# Side-chain changes in a minibinder against L-rhamnose 1-epimerase

The target is L-rhamnose 1-epimerase from Pseudomonadota.

Target sequence: MQRMGMVIGIAADKIDEYRRLHAAVWPQVLARIAQSNVRNYTIFLREPENLLFGYWEYHGTDFDADMAAIAADPETQRWWSFCSPCQIPLPSRAPGEHWAMMAPVFHTD

Starting binder: SRSRSYLLMTRPEREADQARKIREAMRRLRRALRRLRREGPSPEIEAEITAALGLLYVYLNGYKPI

Predicted complex (target, then binder):
């Protein structure tokens, strides 16, 4: 199992829309994420810096395949079409990243 | 373990890794397309195309938590 943290910017004028979207995430999107072995997914918002911090626990054995299955889902693609316009990817993100991955520095049970 | 190795890579190394993965996914897609033209549609060929397109999306756009 891997604990993964990630960060992305959010446009100030899109914060209300982003909150509204995530107050009722579509059931098929939630099911698709669970089918890809993702658990305990939480998104935190930090104002006034306007950053979203994501955290999840990945329990699968083939991360690329599990993420590809999420991306191949048409309902998830439609969901992302509403979320992506709210988001501002960080300039410092690695090639091929949308959310920038963060290195873990501490964990305790 | 690939996540830990990826995080330790330099930017040029990450770019090379991404390019290799994209080329691999493209090869899978081309093979599936050749099979489709030769054999006609099947659930197996559709699954291969779907998997390759998903990989290409992730490698080009990043994975997107909701």
């Amino acid at each position: 199992m891997q604990r993964m943290g990630m960060v992305i910017g959010i446009a100030a004028d899109k914060i209300d829309e982003y909150r509204r979207l995530h107050a009722a995430v579509w059931p098929q999107v939630l099911a698709r994420i669970a089918q890809s072995n993702v658990r305990n997914y939480t998104i935190f918002l930090r104002e006034p810096e306007n950053l979203l911090f994501g955290y999840w626990e990945y329990h699968g054995t083939d991360f690329d395949a599990d993420m590809a299955a999420i991306a191949a889902d048409p309902e998830t693609q439609r969901w992302w079409s509403f979320c992506s316009p709210c988001q501002i990817p960080l300039p410092s993100r690695a090639p091929g990243e949308h959310w920038a991955m963060m290195a873990p520095v501490f964990h305790t049970d | 373990s690939r996540s830990r190795s990826y995080l330790l890579m330099t930017r040029p190394e990450r770019e090379a890794d991404q390019a290799r993965k994209i080329r691999e996914a493209m090869r899978r897609l081309r093979r599936a397309l050749r099979r489709l033209r030769r054999e006609g549609p099947s659930p197996e060929i559709e699954a291969e195309i779907t998997a390759a397109l998903g990989l290409l999306y992730v490698y080009l756009n990043g994975y997107k938590p909701i």

All structures and outcomes here come from computational prediction, not measurement.

## Trial 1: Pro65→His

Pro65→His, in the binder's C-terminal loop, outperforms the starting design in silico. Histidine keeps proline's contacts with target Met6, Trp56 and Trp99, while hydrogen-bonding to target Tyr41 and, through its backbone, Trp80. Adding polar bonds while retaining a ring may explain the gain. This design becomes the reference, the running best on which changes are made.

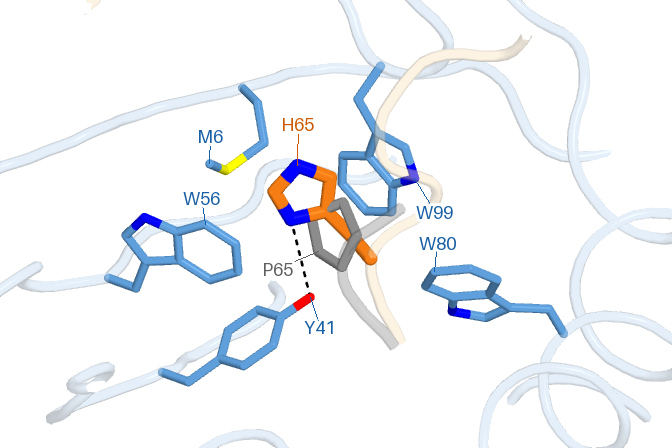
Pro65→His (old side chain gray, new orange) with target Met6, Tyr41, Trp56, Trp80 and Trp99 (blue). In every panel, a dashed line is a polar contact in that particular model; the discussion ignores those that don't recur across predictions.

## Trial 2: Arg14→Gln and Ile66→Phe

With Arg14→Gln in helix 2 and Ile66→Phe at the C-terminus, the design comes out behind in the prediction. Gln14 trades target Ala94 for Pro95. The larger Phe66 adds target Val29, Thr76 and Trp80, but binder Tyr63 loses target Trp56 and Ile70. Neither change can be blamed alone.

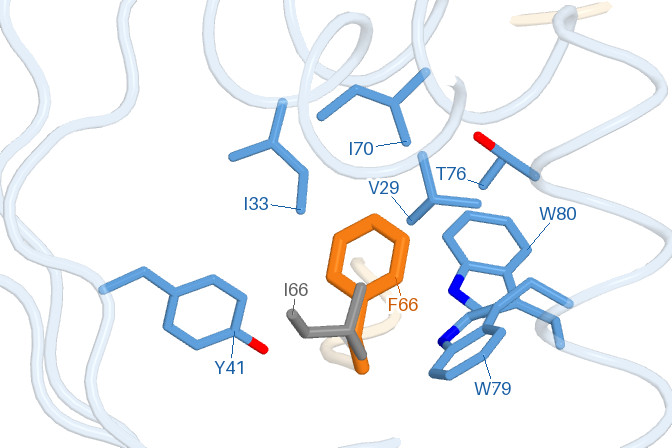
Ile66→Phe among target Val29, Ile33, Tyr41, Trp79 and Trp80.

## Trial 3: Lys64→Ile

Lys64→Ile, in the terminal loop, is predicted to destabilize the complex. Isoleucine preserves the contacts with target Trp80, His98 and Trp99, so the cost may fall on its neighbours: binder Tyr63 leaves target Trp56 and Ile70, and binder His65 loses its hydrogen bond to target Tyr41.

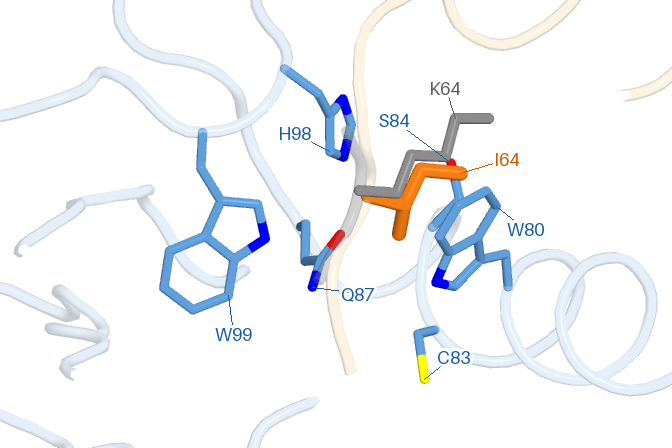
Lys64→Ile beside target Trp80, His98 and Trp99.

## Trial 4: Tyr63→Pro and Lys64→Ile

The loop changes Tyr63→Pro and Lys64→Ile together underperform in silico. Tyrosine spans target Trp56, Met67, Ile70 and Trp80, whereas proline reaches only Met67. Position 64 also loses its backbone hydrogen bond to target Trp99. Proline's small ring and restricted backbone may both contribute.

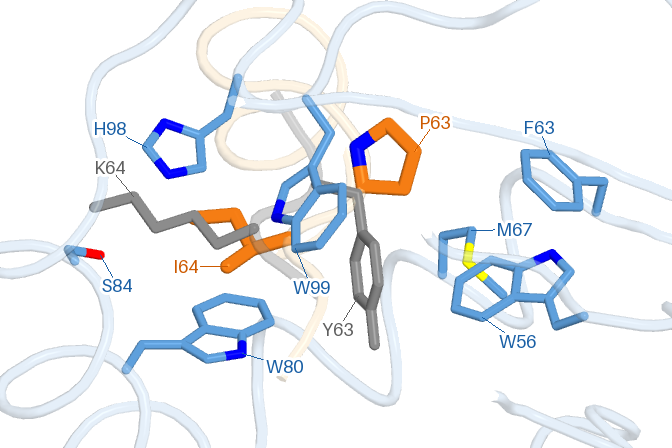
Tyr63→Pro and Lys64→Ile with target Trp56, Met67, Trp80 and Trp99.

## Trial 5: Gly54→Val and His65→Trp

After Gly54→Val in helix 3 and His65→Trp in the loop, the modelled interface deteriorates sharply. Gly54 originally skims target Ala68, Ala71 and Ala72, while His65 nestles against target Met6, Trp56 and Trp99. Added bulk could crowd either site, but the binder cannot be placed reliably, leaving the cause unresolved.

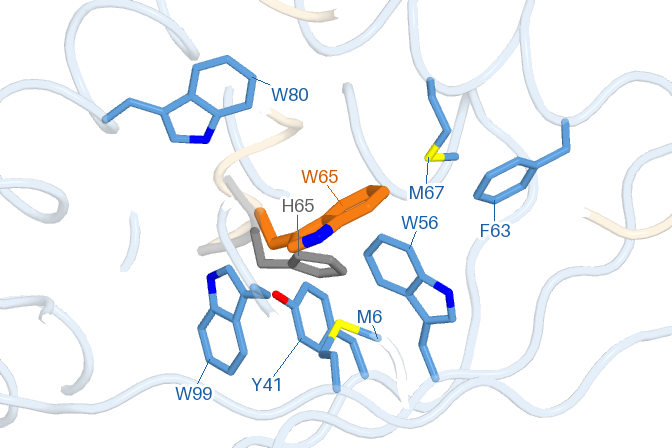
His65→Trp with target Met6, Tyr41, Trp56 and Trp99.

## Trial 6: Arg2→Phe and Ser3→Thr

Arg2→Phe and Ser3→Thr, in helix 1, are predicted to stabilize the complex. Neither old residue holds a consistent contact in the reference. Now Phe2 rests against target Phe63, and Thr3 hydrogen-bonds to target Gln2 through both backbone and side chain. The pair plausibly anchors the N-terminus, and both are carried forward.

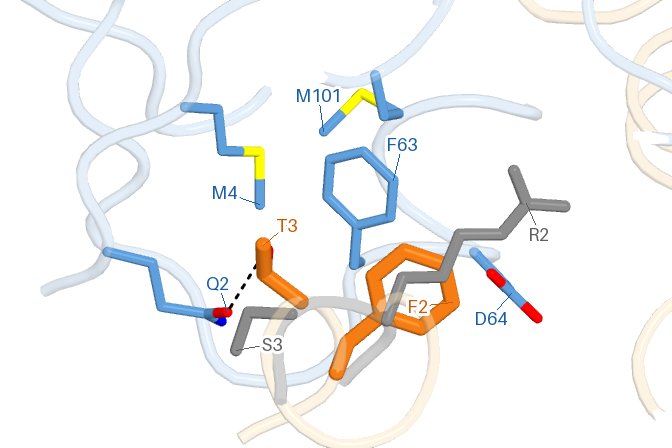
Arg2→Phe and Ser3→Thr near target Gln2, Met4 and Phe63.

## Trial 7: Tyr57→Asn

Tyr57→Asn, in helix 3, comes out behind in the prediction. Tyrosine lies across target Ala71, Gln77 and Trp80, but asparagine retains only Ala71. The small amide seems too short to replace the aromatic ring.

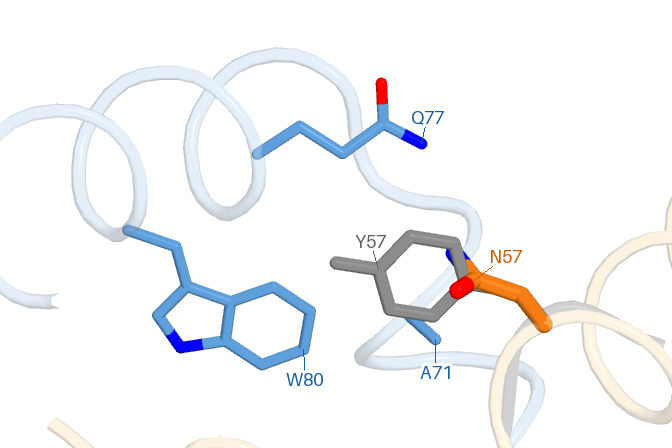
Tyr57→Asn facing target Ala71, Gln77 and Trp80.

## Trial 8: Leu7→Met

Leu7→Met, in helix 1, performs about level with the reference in silico. Both side chains touch target Met101, Met102 and Ala103, suggesting that either medium-sized hydrophobic residue suits this patch. Leucine stays.

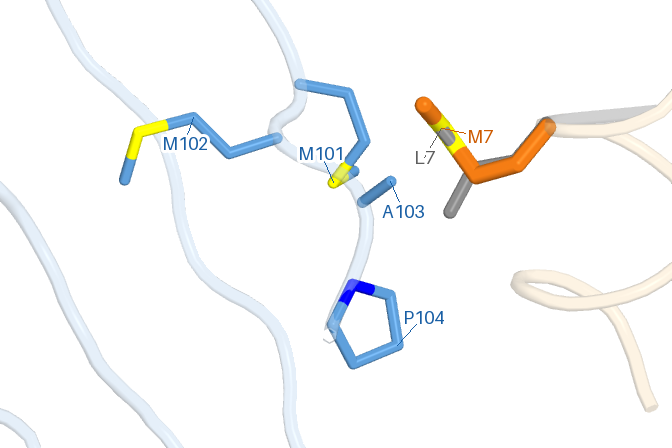
Leu7→Met alongside target Met101, Met102 and Ala103.

## Trial 9: Gln18→Arg

The modelled interface improves with Gln18→Arg in helix 2. Glutamine only grazes target Pro95 and Gly96, whereas arginine settles against Gly96. No salt bridge appears, so closer contact with this target loop is a likelier explanation than charge pairing. Arg18 joins the reference.

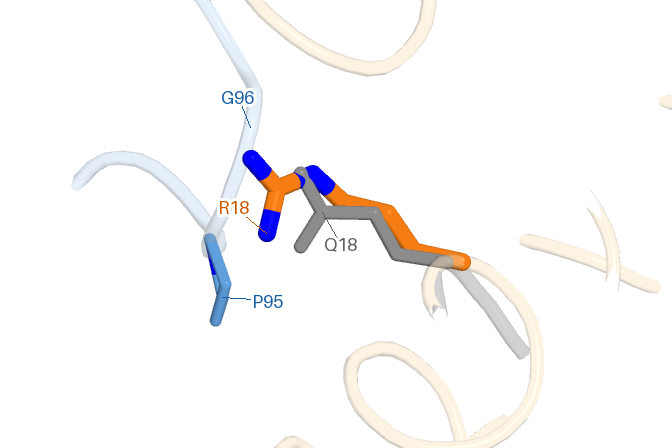
Gln18→Arg beside target Pro95 and Gly96.

## Trial 10: Phe2→Arg

The reversion Phe2→Arg underperforms in silico. Arginine still touches target Phe63 and gains a salt bridge to target Asp64, but gives up target Met4 and the backbone hydrogen bond to target Gln2. Because binder Thr3 remains, this isolates a benefit of phenylalanine, probably its fit against a nonpolar surface.

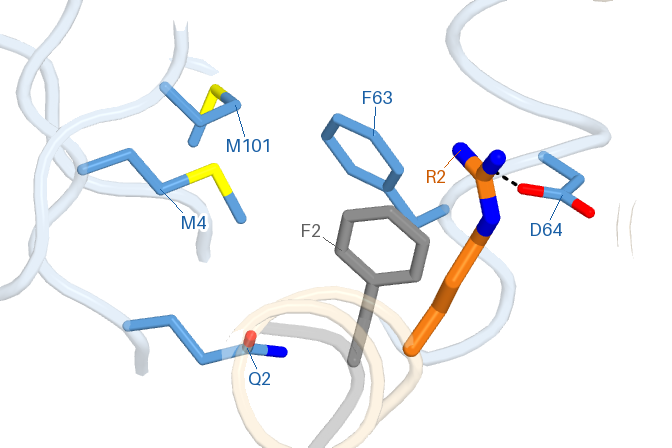
Phe2→Arg with target Gln2, Met4, Phe63 and Asp64.

## Trial 11: Ser1→Phe and Tyr57→Ile

Combining Ser1→Phe at the N-terminus with Tyr57→Ile is predicted to destabilize the complex. Phe1 leaves target Gln2 for Phe63 and Asp64, and binder Phe2 and Thr3 lose their hydrogen bonds to that glutamine. Ile57 falls short of target Gln77 and Trp80. Either set of losses could matter.

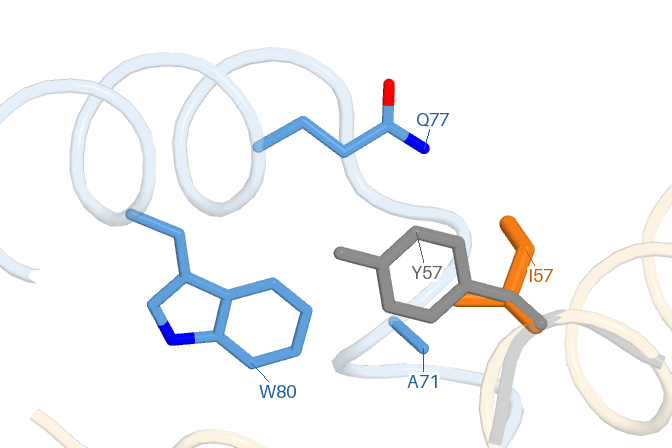
Tyr57→Ile facing target Ala71, Gln77 and Trp80.

## Trial 12: Gly62→Arg

Gly62→Arg, in the terminal loop, comes out far behind in the prediction. Glycine's main-chain hydrogen bond to target Gly96 disappears, and arginine merely brushes the surface. Neighbouring binder Tyr63 also loses target Trp56 and Met67. The loop may need glycine's small size or backbone freedom to seat itself.

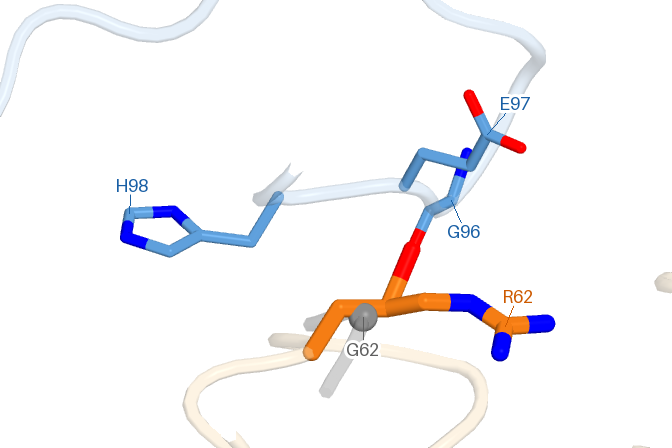
Gly62→Arg near target Gly96, Glu97 and His98.

## Trial 13: Glu15→Gln and Ile66→Lys

Glu15→Gln in helix 2, paired with Ile66→Lys, underperforms by a wide margin in silico. In the reference, Glu15 touches target Pro95, and Ile66 sits among target Val25, Ile33, Tyr41 and Trp79. Burying lysine's charge there would probably be costly, but the variant has no dependable placement and the changes are not separated.

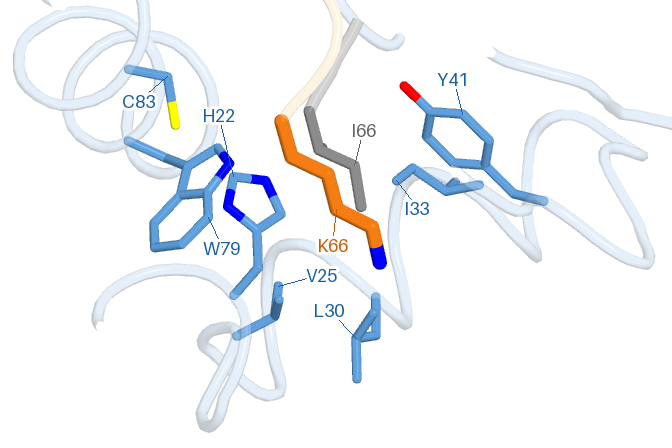
Ile66→Lys with target Val25, Ile33, Tyr41 and Trp79.

## Trial 14: Tyr63→Pro and Lys64→Ala

With Tyr63→Pro and Lys64→Ala, the modelled interface deteriorates. Proline again keeps only target Met67. Alanine hardly reaches target Trp80 and loses target His98 and the backbone bond to Trp99. Shrinking both side chains likely leaves the site underfilled.

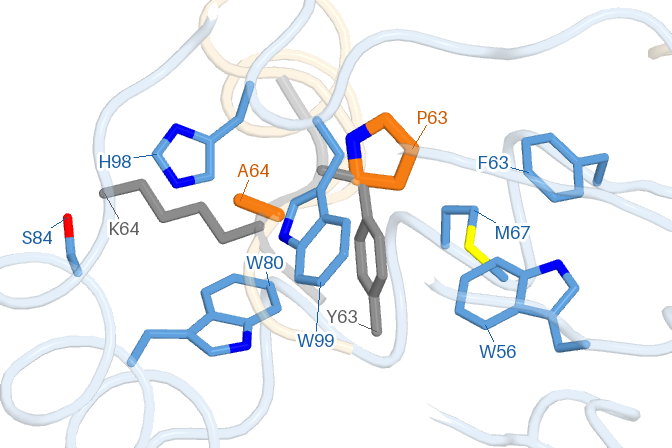
Tyr63→Pro and Lys64→Ala with target Trp56, Met67, Trp80 and His98.

## Trial 15: Lys64→Ile and Ile66→Phe

Together, Lys64→Ile and Ile66→Phe come out ahead in the prediction, and both enter the reference. Position 64 moves from target Trp80 and His98 into the hydrophobic patch of target Met6, Trp56 and Trp99, previously occupied by binder His65. Phe66 loses target Val25 but adds Val29, Ile70, Thr76 and Trp80. Its backbone stays bonded to target Tyr18 while exchanging His22 and Tyr41 for Gln87 and Trp99.

Ile64 underperforms alone (trial 3), as does Phe66 alongside Gln14 (trial 2). The changes therefore appear to cooperate, perhaps by reseating the loop so that each finds a nonpolar pocket.

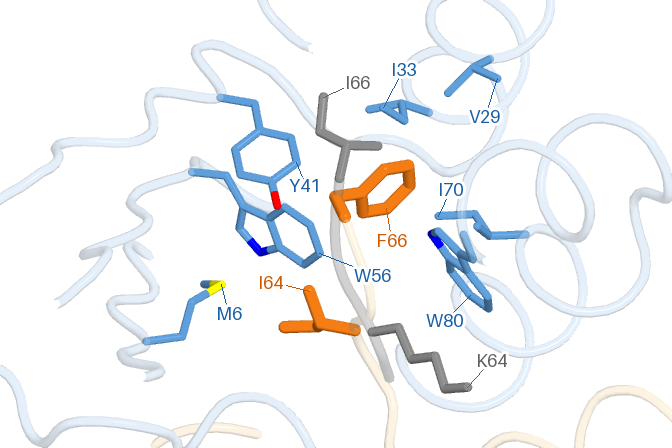
Lys64→Ile and Ile66→Phe among target Met6, Val29, Ile33, Tyr41, Trp56 and Trp80.

## Trial 16: Ile64→Val

Ile64→Val leaves the prediction essentially unchanged. Valine meets the same target residues, Met6, Trp56 and Trp99, so isoleucine's extra carbon seems dispensable. The reference keeps Ile64.

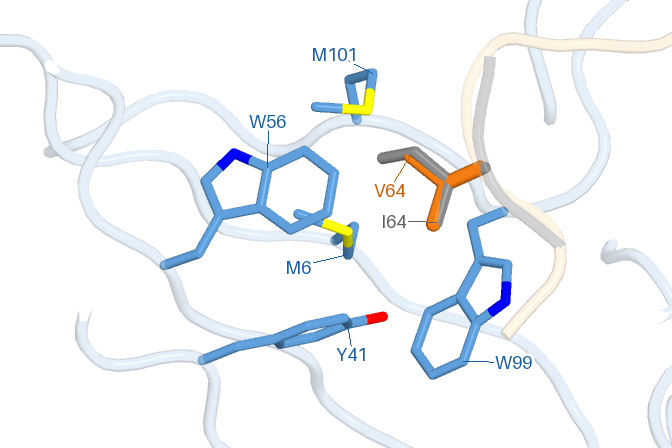
Ile64→Val against target Met6, Trp56 and Trp99.

## Trial 17: Arg18→Ile

Arg18→Ile roughly ties with the reference in silico. Isoleucine holds target Pro95 but not Gly96, while binder Arg14 picks up that proline too. Positive charge at position 18 appears unnecessary, though Arg18 is retained.

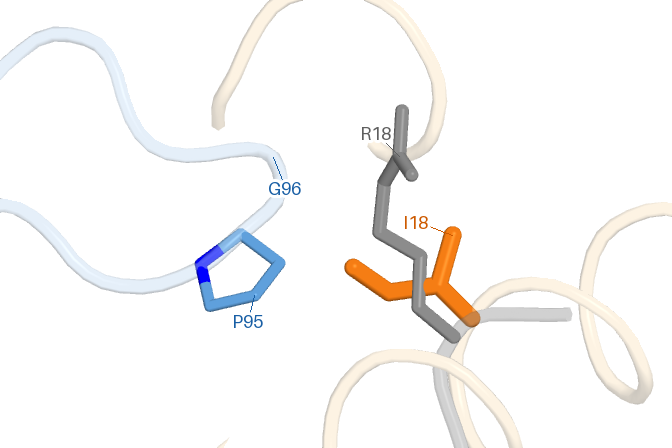
Arg18→Ile beside target Pro95 and Gly96.

## Trial 18: Phe2→Val and Tyr57→Leu

Phe2→Val with Tyr57→Leu is predicted to destabilize the complex severely. Valine loses target Met4 and Phe63, and the N-terminal backbone bonds to target Gln2 vanish. Leucine keeps only target Ala71, like asparagine and isoleucine before it. Smaller aliphatic groups seem unable to replace these rings, although each change's share is unknown.

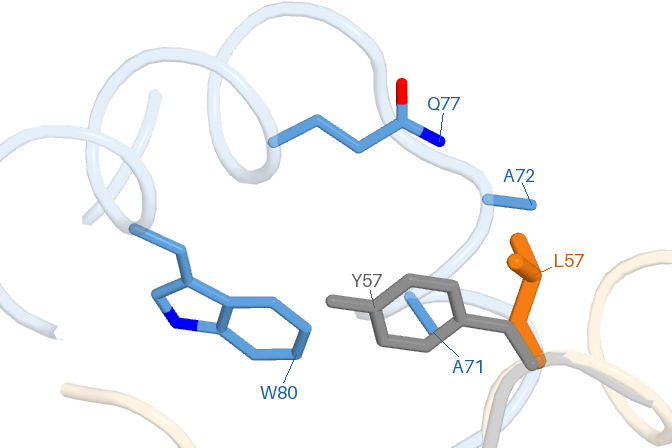
Tyr57→Leu facing target Ala71, Gln77 and Trp80.

## What the predictions favor

The best design comes from trial 15 and far outperforms the start in silico, with a confidently modelled interface. It carries Arg2→Phe, Ser3→Thr, Gln18→Arg, Lys64→Ile, Pro65→His and Ile66→Phe.

Final binder: SFTRSYLLMTRPEREADRARKIREAMRRLRRALRRLRREGPSPEIEAEITAALGLLYVYLNGYIHF

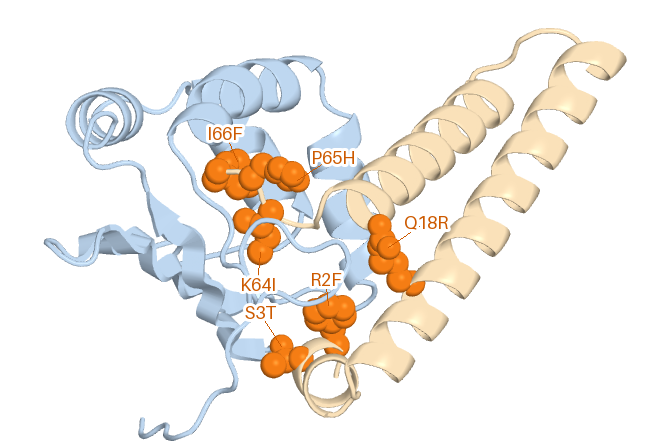
The final complex, with the target pale blue, the binder pale orange and side chains that differ from the start as orange spheres.

The predictions favor a terminal loop that fills the target's aromatic-rich pocket: glycine at binder position 62, tyrosine at 63, and isoleucine or valine at 64 together with phenylalanine at 66. Histidine is preferred to proline at 65 in the earlier loop arrangement and ends up against target Trp80 and His98.

On the helices, they favor aromatic reach, with binder Phe2 against target Met4 and Phe63, and binder Tyr57 against target Gln77 and Trp80. Binder Thr3 supplies hydrogen bonds to target Gln2. Position 7 accepts leucine or methionine, and position 18 arginine or isoleucine.

They disfavor arginine at 2 or 62 and shorter side chains at 57. Proline at 63, lysine at 66 and added bulk at 54 and 65 also look best avoided, though that evidence comes only from paired changes.